# Minibinder design against a Cro/Cl family transcriptional regulator

The target is a Cro/Cl family transcriptional regulator from Pseudomonadota.

Target sequence: MELKKYINNLERGGAKRLAETLGVSRSHLSQMASRRCPISPQRCVEIEVATDGCVSRQDLRPHDWSKIWPELTSNKPGSDQTRNHNV

Starting binder sequence: SNYYYVDKLFNRVKRVAKKAKKNPDAEEELMALMYEASIYMSLAMWDRLFEELVKIGVYDDEEEEDD

Modelled complex:
Amino acid sequence: MELKKYINNLERGGAKRLAETLGVSRSHLSQMASRRCPISPQRCVEIEVATDGCVSRQDLRPHDWSKIWPELTSNKPGSDQTRNHNV
Amino acid sequence: SNYYYVDKLFNRVKRVAKKAKKNPDAEEELMALMYEASIYMSLAMWDRLFEELVKIGVYDDEEEEDD
């Protein structure tokens, strides 16, 4: 699920609480959700965890997630899958 | 260590951000630099860079409710 969609589905105050959980400003969270600001790989993992997997690392970095987490590609023959800490 | 590289990226992103306000070609360079910087910078340094870019005016969130 896209981060912007996830945030739009939160009840009142949910975006503020998510920003507090991540340790970012609401403005920063909004810019990440709008895809105007890249989301660091570490924060991608934190968002995936904070959203219970609803917003994945692949959703957050659609252009280069396979370079950062190559183990998540379907072309990886060596493992079933690994999630977020292979690096 | 990557201190020179990360420090150079920080300053370069700020310079390109200032140019991007007037020059569309710099917007593409800014995004490419920011994607690269986001990989190498610590969260603390990345968040500081974001705050600098907000101050420069790169990130103007007009879509927030409380305008």

All structures and binding outcomes here are computed predictions, not measurements.

## Helices 2 and 3 and the acidic tail

Following p.Leu43Ile/p.Asp47Thr/p.Asp61Leu in the binder, the complex is predicted to be less stable. On binder helix 3, Ile43 keeps leucine's contact with target Gln42 but not with Arg43, and neutral Thr47 gives up a salt bridge to that arginine. Leu61, in the binder's loop, only grazes target Ser27. The uncompensated losses at target Arg43 probably explain the decline.

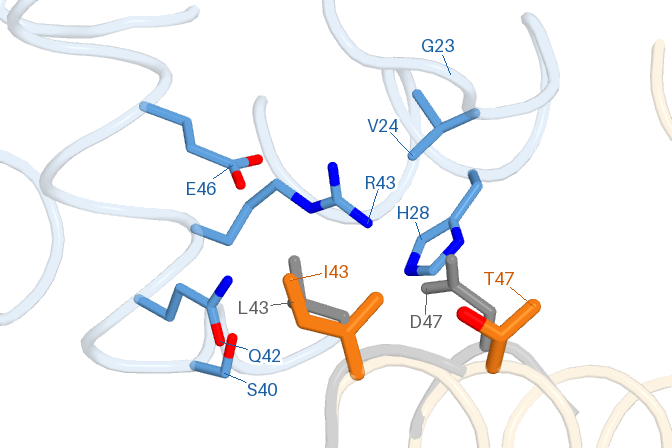
p.Leu43Ile/p.Asp47Thr near target Gln42 and Arg43, with old side chains gray, new ones orange and target residues blue. In every panel, a dashed line is a polar contact in that particular model; the description keeps to bonds found in a majority of the models.

According to the prediction, the p.Tyr35Glu/p.Glu65Leu variant binds better than the starting design, and it becomes the best design so far. On helix 2, Glu35 trades tyrosine's packing and backbone hydrogen bond for a salt bridge to target Arg61, despite lying near target Asp64. In the tail, previously unengaged position 65 now meets target Ile7, Leu29 and Ser30. The binder also shifts, bringing its Glu51 into a hydrogen bond with target Ser25. Either mutation could supply the gain.

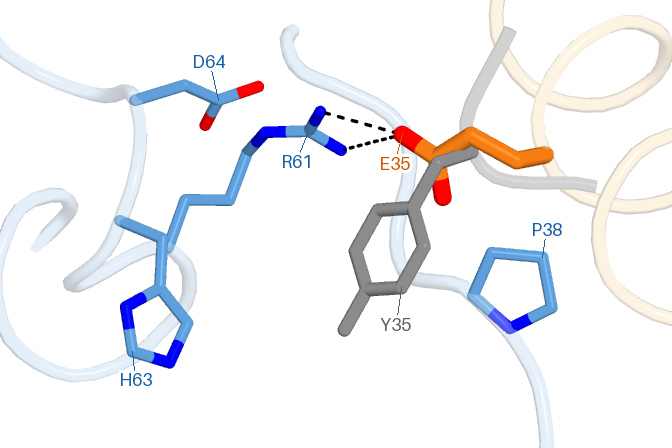
p.Tyr35Glu with target Pro38, Arg61 and Asp64.

The likely effect of p.Leu43Asn/p.Trp46Phe is that predicted binding gets neither stronger nor weaker. Asn43 hydrogen-bonds to target Ser40 and Glu46 but leaves Gln42. Phe46 reaches target His28 and Cys37 as well as Pro38, tryptophan's only partner. The added contacts bring no evident benefit, and the variant is set aside.

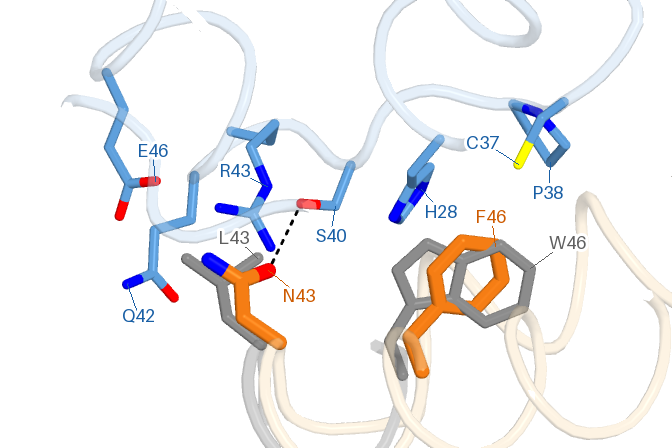
p.Leu43Asn/p.Trp46Phe with target His28, Cys37, Pro38, Ser40 and Glu46.

Following p.Glu51Lys/p.Leu65Glu, the modelled complex is much less stable. Lys51 loses the hydrogen bond to target Ser25, while returning position 65 to glutamate removes its packing against target Ile7, Leu29 and Ser30. A charged side chain probably suits that partly nonpolar patch poorly, though the two losses cannot be separated.

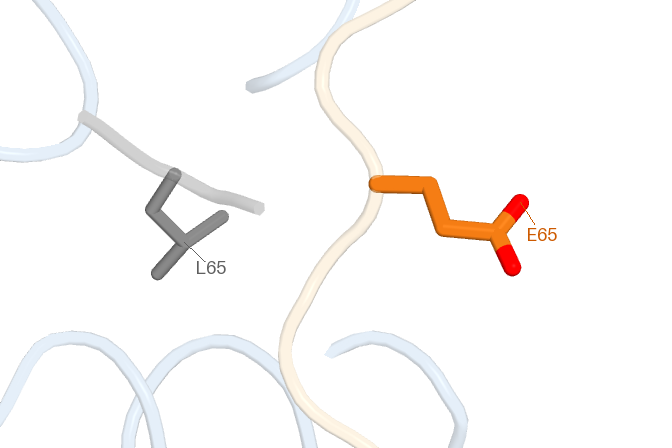
p.Leu65Glu, with the old binder laid onto the new pose and no target residue near enough to draw.

## Helix 3 and the loop that follows it

The p.Trp46Phe/p.Asp60Pro/p.Asp67Gln variant is predicted to bind far better than the best design so far, and all three mutations carry forward. Phe46 again adds target His28 and Cys37. Where Asp60 has no lasting contact, Pro60 rests on target Gln31 and makes a backbone hydrogen bond to Ser27. Binder Glu62 engages target Arg26, while position 67 stays free. Since Phe46 brings no gain alongside Asn43, stiffening of the loop by proline may contribute.

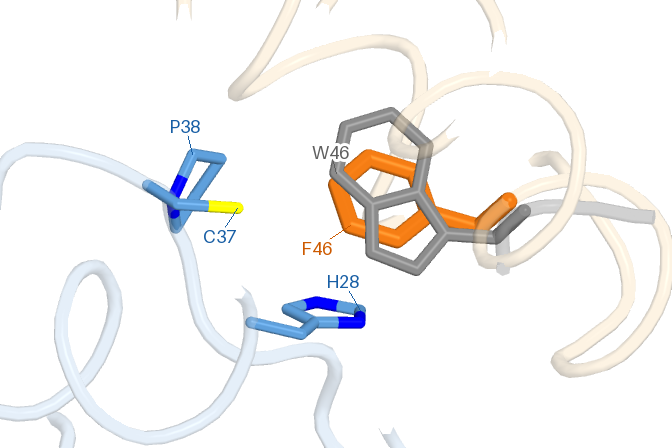
p.Trp46Phe with target His28, Cys37 and Pro38.

The expected effect of p.Asp47Glu/p.Phe50Asn/p.Pro60Tyr is much weaker binding. The variant cannot be placed reliably, so its contacts are unknown. Small, polar asparagine plausibly fails to replace the Phe50 ring against target Ser27, His28, Gln31 and Cys37, but the salt-bridging residue and the loop change too.

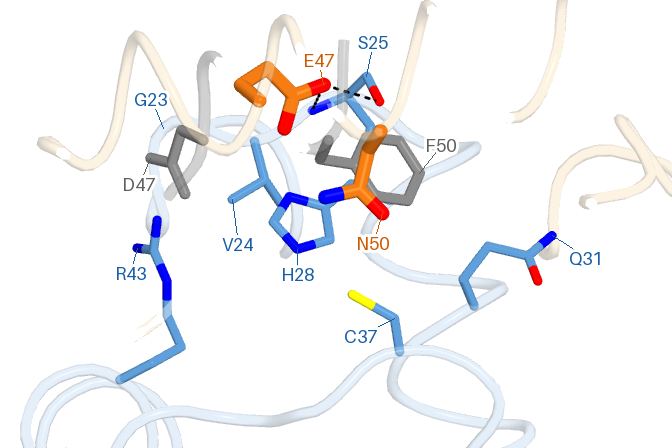
p.Asp47Glu/p.Phe50Asn with target His28, Gln31, Cys37 and Arg43.

Following p.Tyr59His/p.Asp66Val, the computed complex is far less stable. Tyr59 lies against target Gln31, Arg36 and Cys37 and hydrogen-bonds to the Arg36 backbone, whereas the shorter histidine retains only Gln31. Val66 removes a salt bridge to target Arg26, and binder Pro60 also lets go. The loop and helix 4 appear to lose an anchor each.

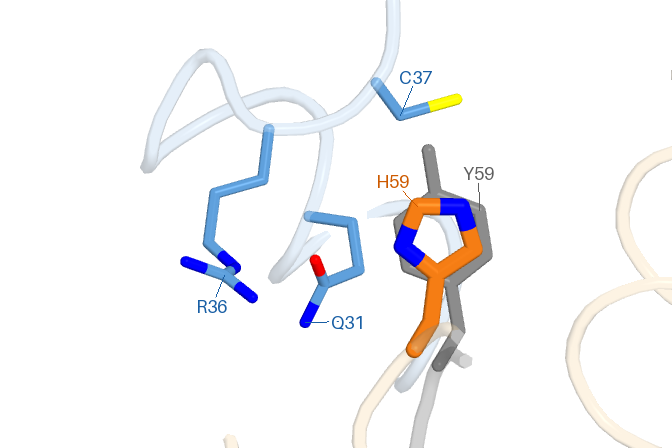
p.Tyr59His with target Gln31, Arg36 and Cys37.

## Helix 2, the loop and helix 4

According to the prediction, the p.Met34Leu/p.Glu62Ile variant binds worse than the best design so far. Leu34 keeps methionine's contact with target Pro38. Glu62 has a salt bridge to target Arg26 and hydrogen bonds to the backbone of Arg26 and Ser27, but Ile62 merely brushes Ser27. A nonpolar side chain at this polar site is the likelier cause.

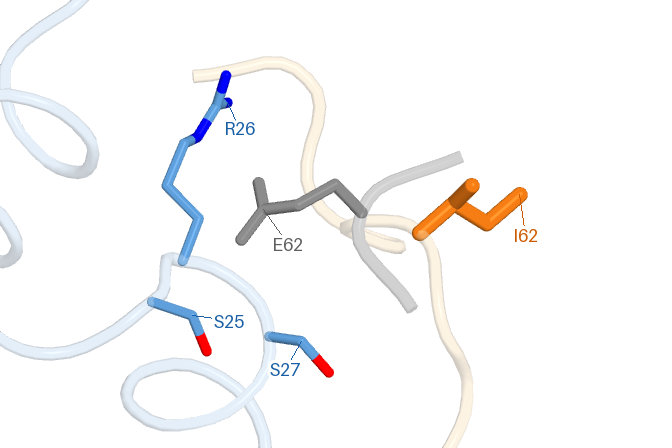
p.Glu62Ile with target Ser25, Arg26 and Ser27.

The predicted effect of p.Glu35Ser/p.Pro60Met is that binding gets much weaker. Short, uncharged Ser35 loses the salt bridge to target Arg61 and hardly reaches Pro38. Met60 keeps neither of proline's contacts with target Ser27 and Gln31. Two separate parts of the interface loosen together, which may account for the size of the drop.

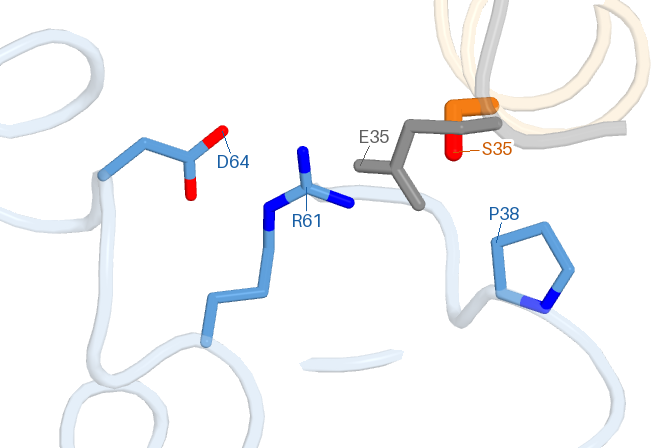
p.Glu35Ser with target Pro38, Arg61 and Asp64.

Following p.Phe50Tyr/p.Pro60His, the modelled complex is about equally stable, and neither mutation is kept. Tyr50 leaves target Ser27 but still covers His28, Gln31 and Cys37, suggesting that either ring serves. His60 only skims proline's partners, and binder Glu62 loses some contact with target Arg26. The contacts do not explain why this costs so little, but proline is evidently not indispensable.

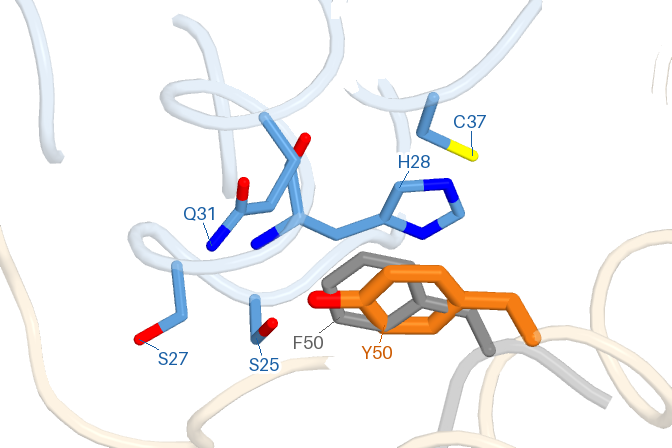
p.Phe50Tyr with target Ser27, His28, Gln31 and Cys37.

The p.Glu35Tyr/p.Pro60Asp variant, which restores two starting residues, is predicted to bind worse than the best design so far. Tyr35 leans on target Pro38 but cannot form a salt bridge to Arg61. Asp60 makes backbone hydrogen bonds to target Ser27 and Gln31 without proline's packing. These remaining contacts may be why the decline is milder than with Ser35 and Met60.

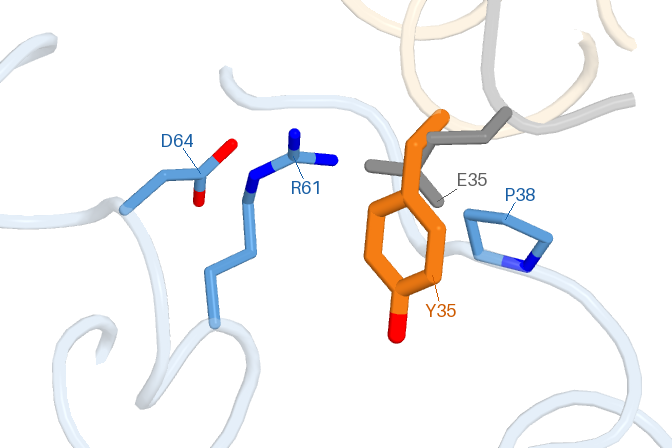
p.Glu35Tyr with target Pro38, Arg61 and Asp64.

With p.Glu35Tyr/p.Asp47Gln/p.Tyr59Gln, binding is expected to get much weaker. No dependable binding arrangement emerges. The variant removes the acidic partners of target Arg61 and Arg43 along with the ring beside target Arg36, probably too much support to lose at once.

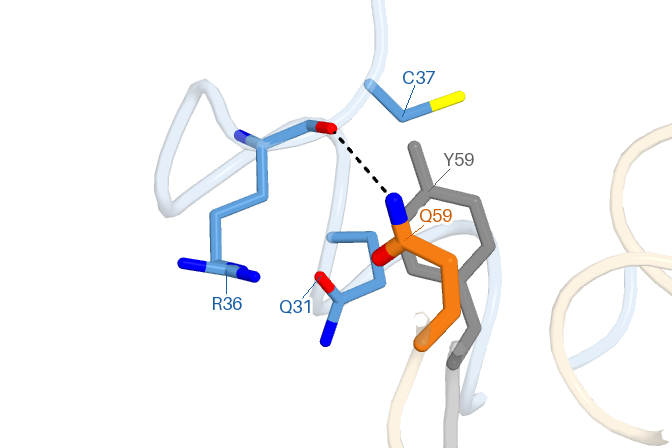
p.Tyr59Gln with target Gln31, Arg36 and Cys37.

## The aromatic center and the edge at target Arg43

Following p.Met34Glu/p.Leu43Ala/p.Phe50Ile, the predicted complex is far less stable. Glu34 still touches target Pro38, but Ala43 gives up leucine's packing against target Gln42 and Arg43, and Ile50 retains only target His28. The binder shifts, and its Asp47 moves from target Arg43 to Ser25. The smaller side chains may no longer hold helix 3 in place.

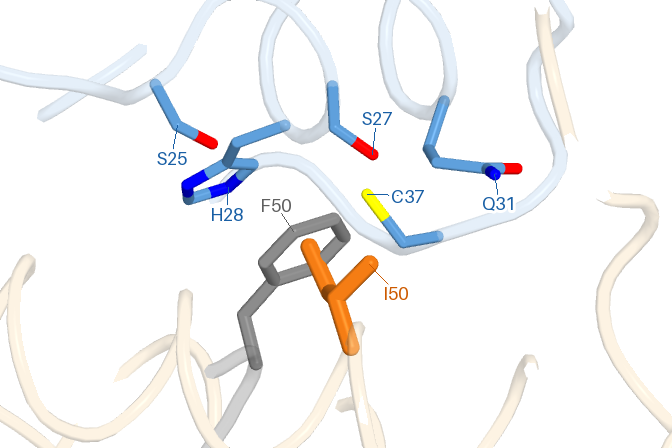
p.Phe50Ile with target Ser27, His28, Gln31 and Cys37.

According to the prediction, the p.Ile39Leu/p.Leu43Tyr/p.Asp61Ala variant binds about as well as the best design so far, which stays unchanged. Leu39 gains packing against target Pro41, and position 61 remains marginal. Tyr43 keeps leucine's partners and adds hydrogen bonds to target Glu46 and the Arg43 backbone. These gains may offset the loss of binder Asp47's salt bridge.

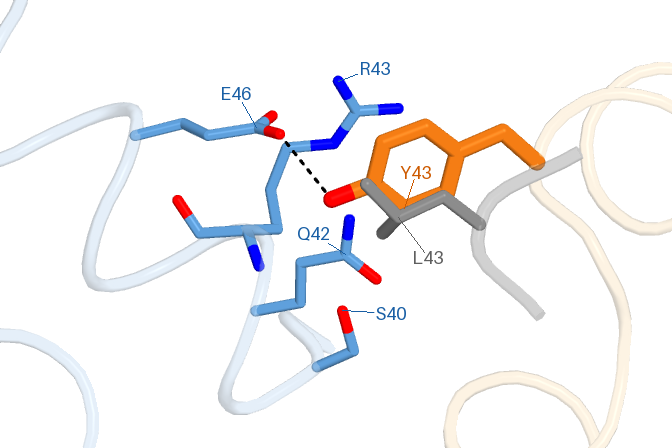
p.Leu43Tyr with target Gln42, Arg43 and Glu46.

The computed effect of p.Phe50Leu/p.Tyr59Asp/p.Asp61Tyr is much weaker binding, with the binder's placement too uncertain to assign contacts. Both rings that meet target Gln31 and Cys37 are gone. A new ring at position 61, previously only at the fringe of target Ser27, apparently cannot stand in for them.

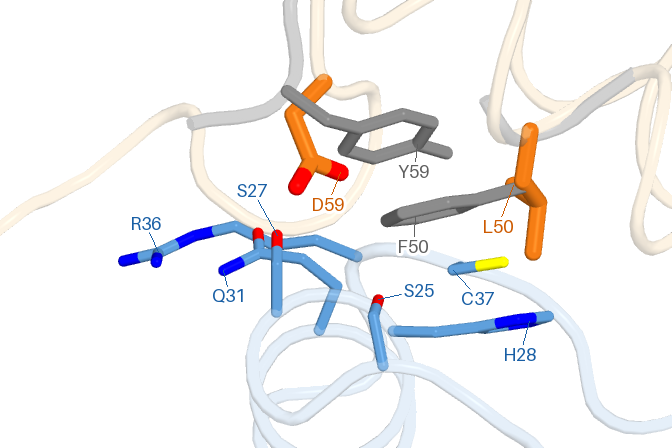
p.Phe50Leu/p.Tyr59Asp laid onto the earlier design's pose, with target His28, Gln31, Arg36 and Cys37.

## The flanks at target Arg26 and Ser40

Following p.Met34Glu/p.Glu51Trp/p.Leu65Ser, the modelled complex is much less stable. Glu34 preserves the contact with target Pro38, but Trp51 loses the hydrogen bond to target Ser25. Leu65 by now lies against target Arg26, Ser27 and Ser30, and serine holds none of them. Binder Glu62 and Asp66 also lose contacts with target Arg26, suggesting that helix 4 loosens more widely.

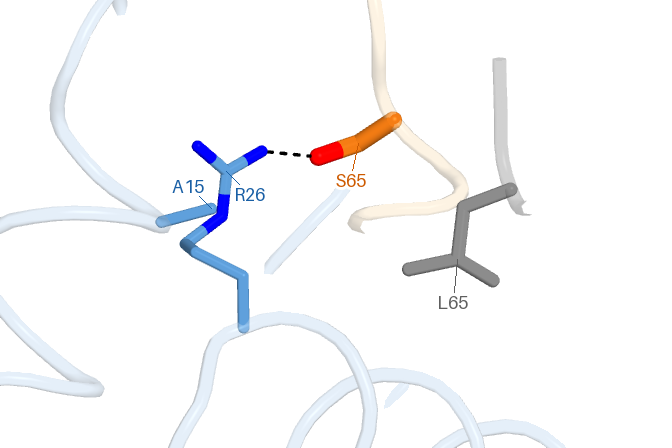
p.Leu65Ser with target Ala15 and Arg26, the old binder laid onto the new pose.

The p.Ser38Ala/p.Glu62Asp variant is predicted to bind better than the best design so far and replaces it. Ala38 keeps serine's packing against target Pro38 and Ser40, while binder Glu35 and Ile39 gain contact with target Pro38 and Pro41, respectively. Asp62 loses the salt bridge to target Arg26 but retains the hydrogen bonds to the Arg26 and Ser27 backbone. Dropping the serine hydroxyl may let helix 2 sit more snugly, though neither mutation is tested alone.

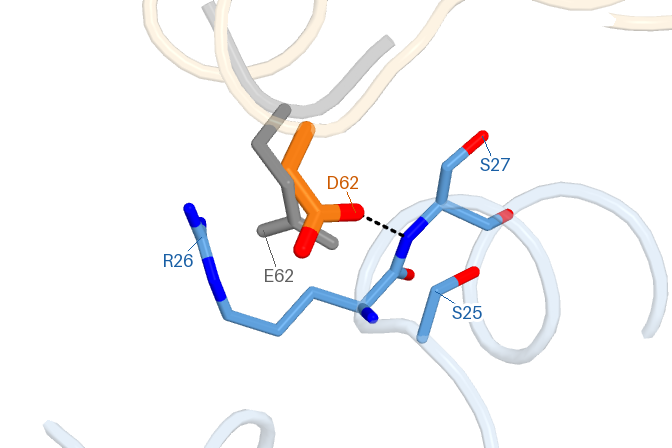
p.Glu62Asp with target Ser25, Arg26 and Ser27.

The likely effect of p.Lys14Leu/p.Leu43Asn is that predicted binding stays about the same, and the variant is not adopted. Position 14, on helix 1, makes no lasting contact with either side chain. Asn43 keeps the packing against target Gln42 and Arg43 and again hydrogen-bonds to Ser40 and Glu46. Those bonds may only repay the cost of stripping water from the amide.

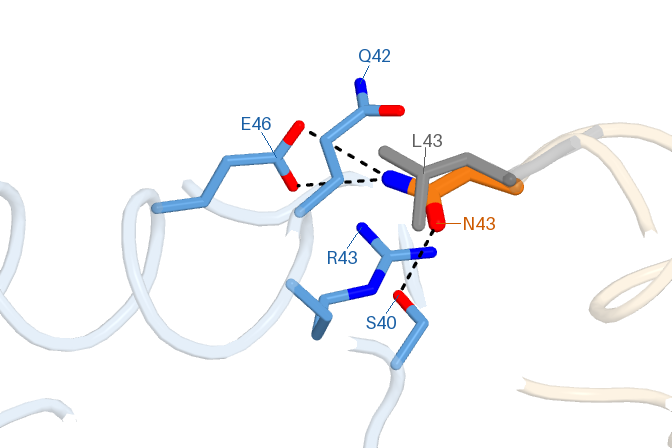
p.Leu43Asn with target Ser40, Gln42, Arg43 and Glu46.

## The whole interface

The best design overall carries p.Tyr35Glu/p.Ser38Ala/p.Trp46Phe/p.Asp60Pro/p.Glu62Asp/p.Glu65Leu/p.Asp67Gln. It is predicted to bind far better than the starting design, and its interface is modelled with confidence.

Final binder sequence: SNYYYVDKLFNRVKRVAKKAKKNPDAEEELMALMEEAAIYMSLAMFDRLFEELVKIGVYPDDEELDQ

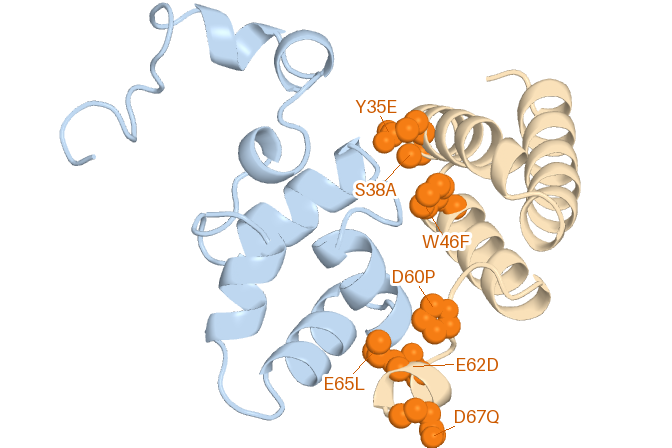
The final complex, with the target pale blue, the binder pale orange and side chains that differ from the start as orange spheres.

The predictions favor an aromatic center around target His28, Gln31, Cys37 and Pro38. The binder supplies it with Phe46, phenylalanine or tyrosine at position 50, and Tyr59, which also hydrogen-bonds to the backbone of target Arg36. Proline suits binder position 60, although histidine is tolerated alongside Tyr50.

On one flank, the favored binder places Met34, a small Ala38 and Ile39 along target Pro38, Ser40 and Pro41, with acidic Glu35 and Asp47 facing target Arg61 and Arg43. Binder position 43 accepts leucine, asparagine or tyrosine, all of which stay against target Arg43. On the other flank, the predictions favor Glu51 as a hydrogen-bond partner for target Ser25, nonpolar Leu65 against target Arg26 and Ser30, and acids at binder positions 62 and 66 for that arginine's backbone and charge.

Because every variant combines mutations, these preferences remain inferences. The predictions argue most strongly against smaller side chains at binder positions 50 and 59 and against replacing Glu51 and Leu65 together. They also disfavor swapping the acids that face the target's arginines for neutral residues.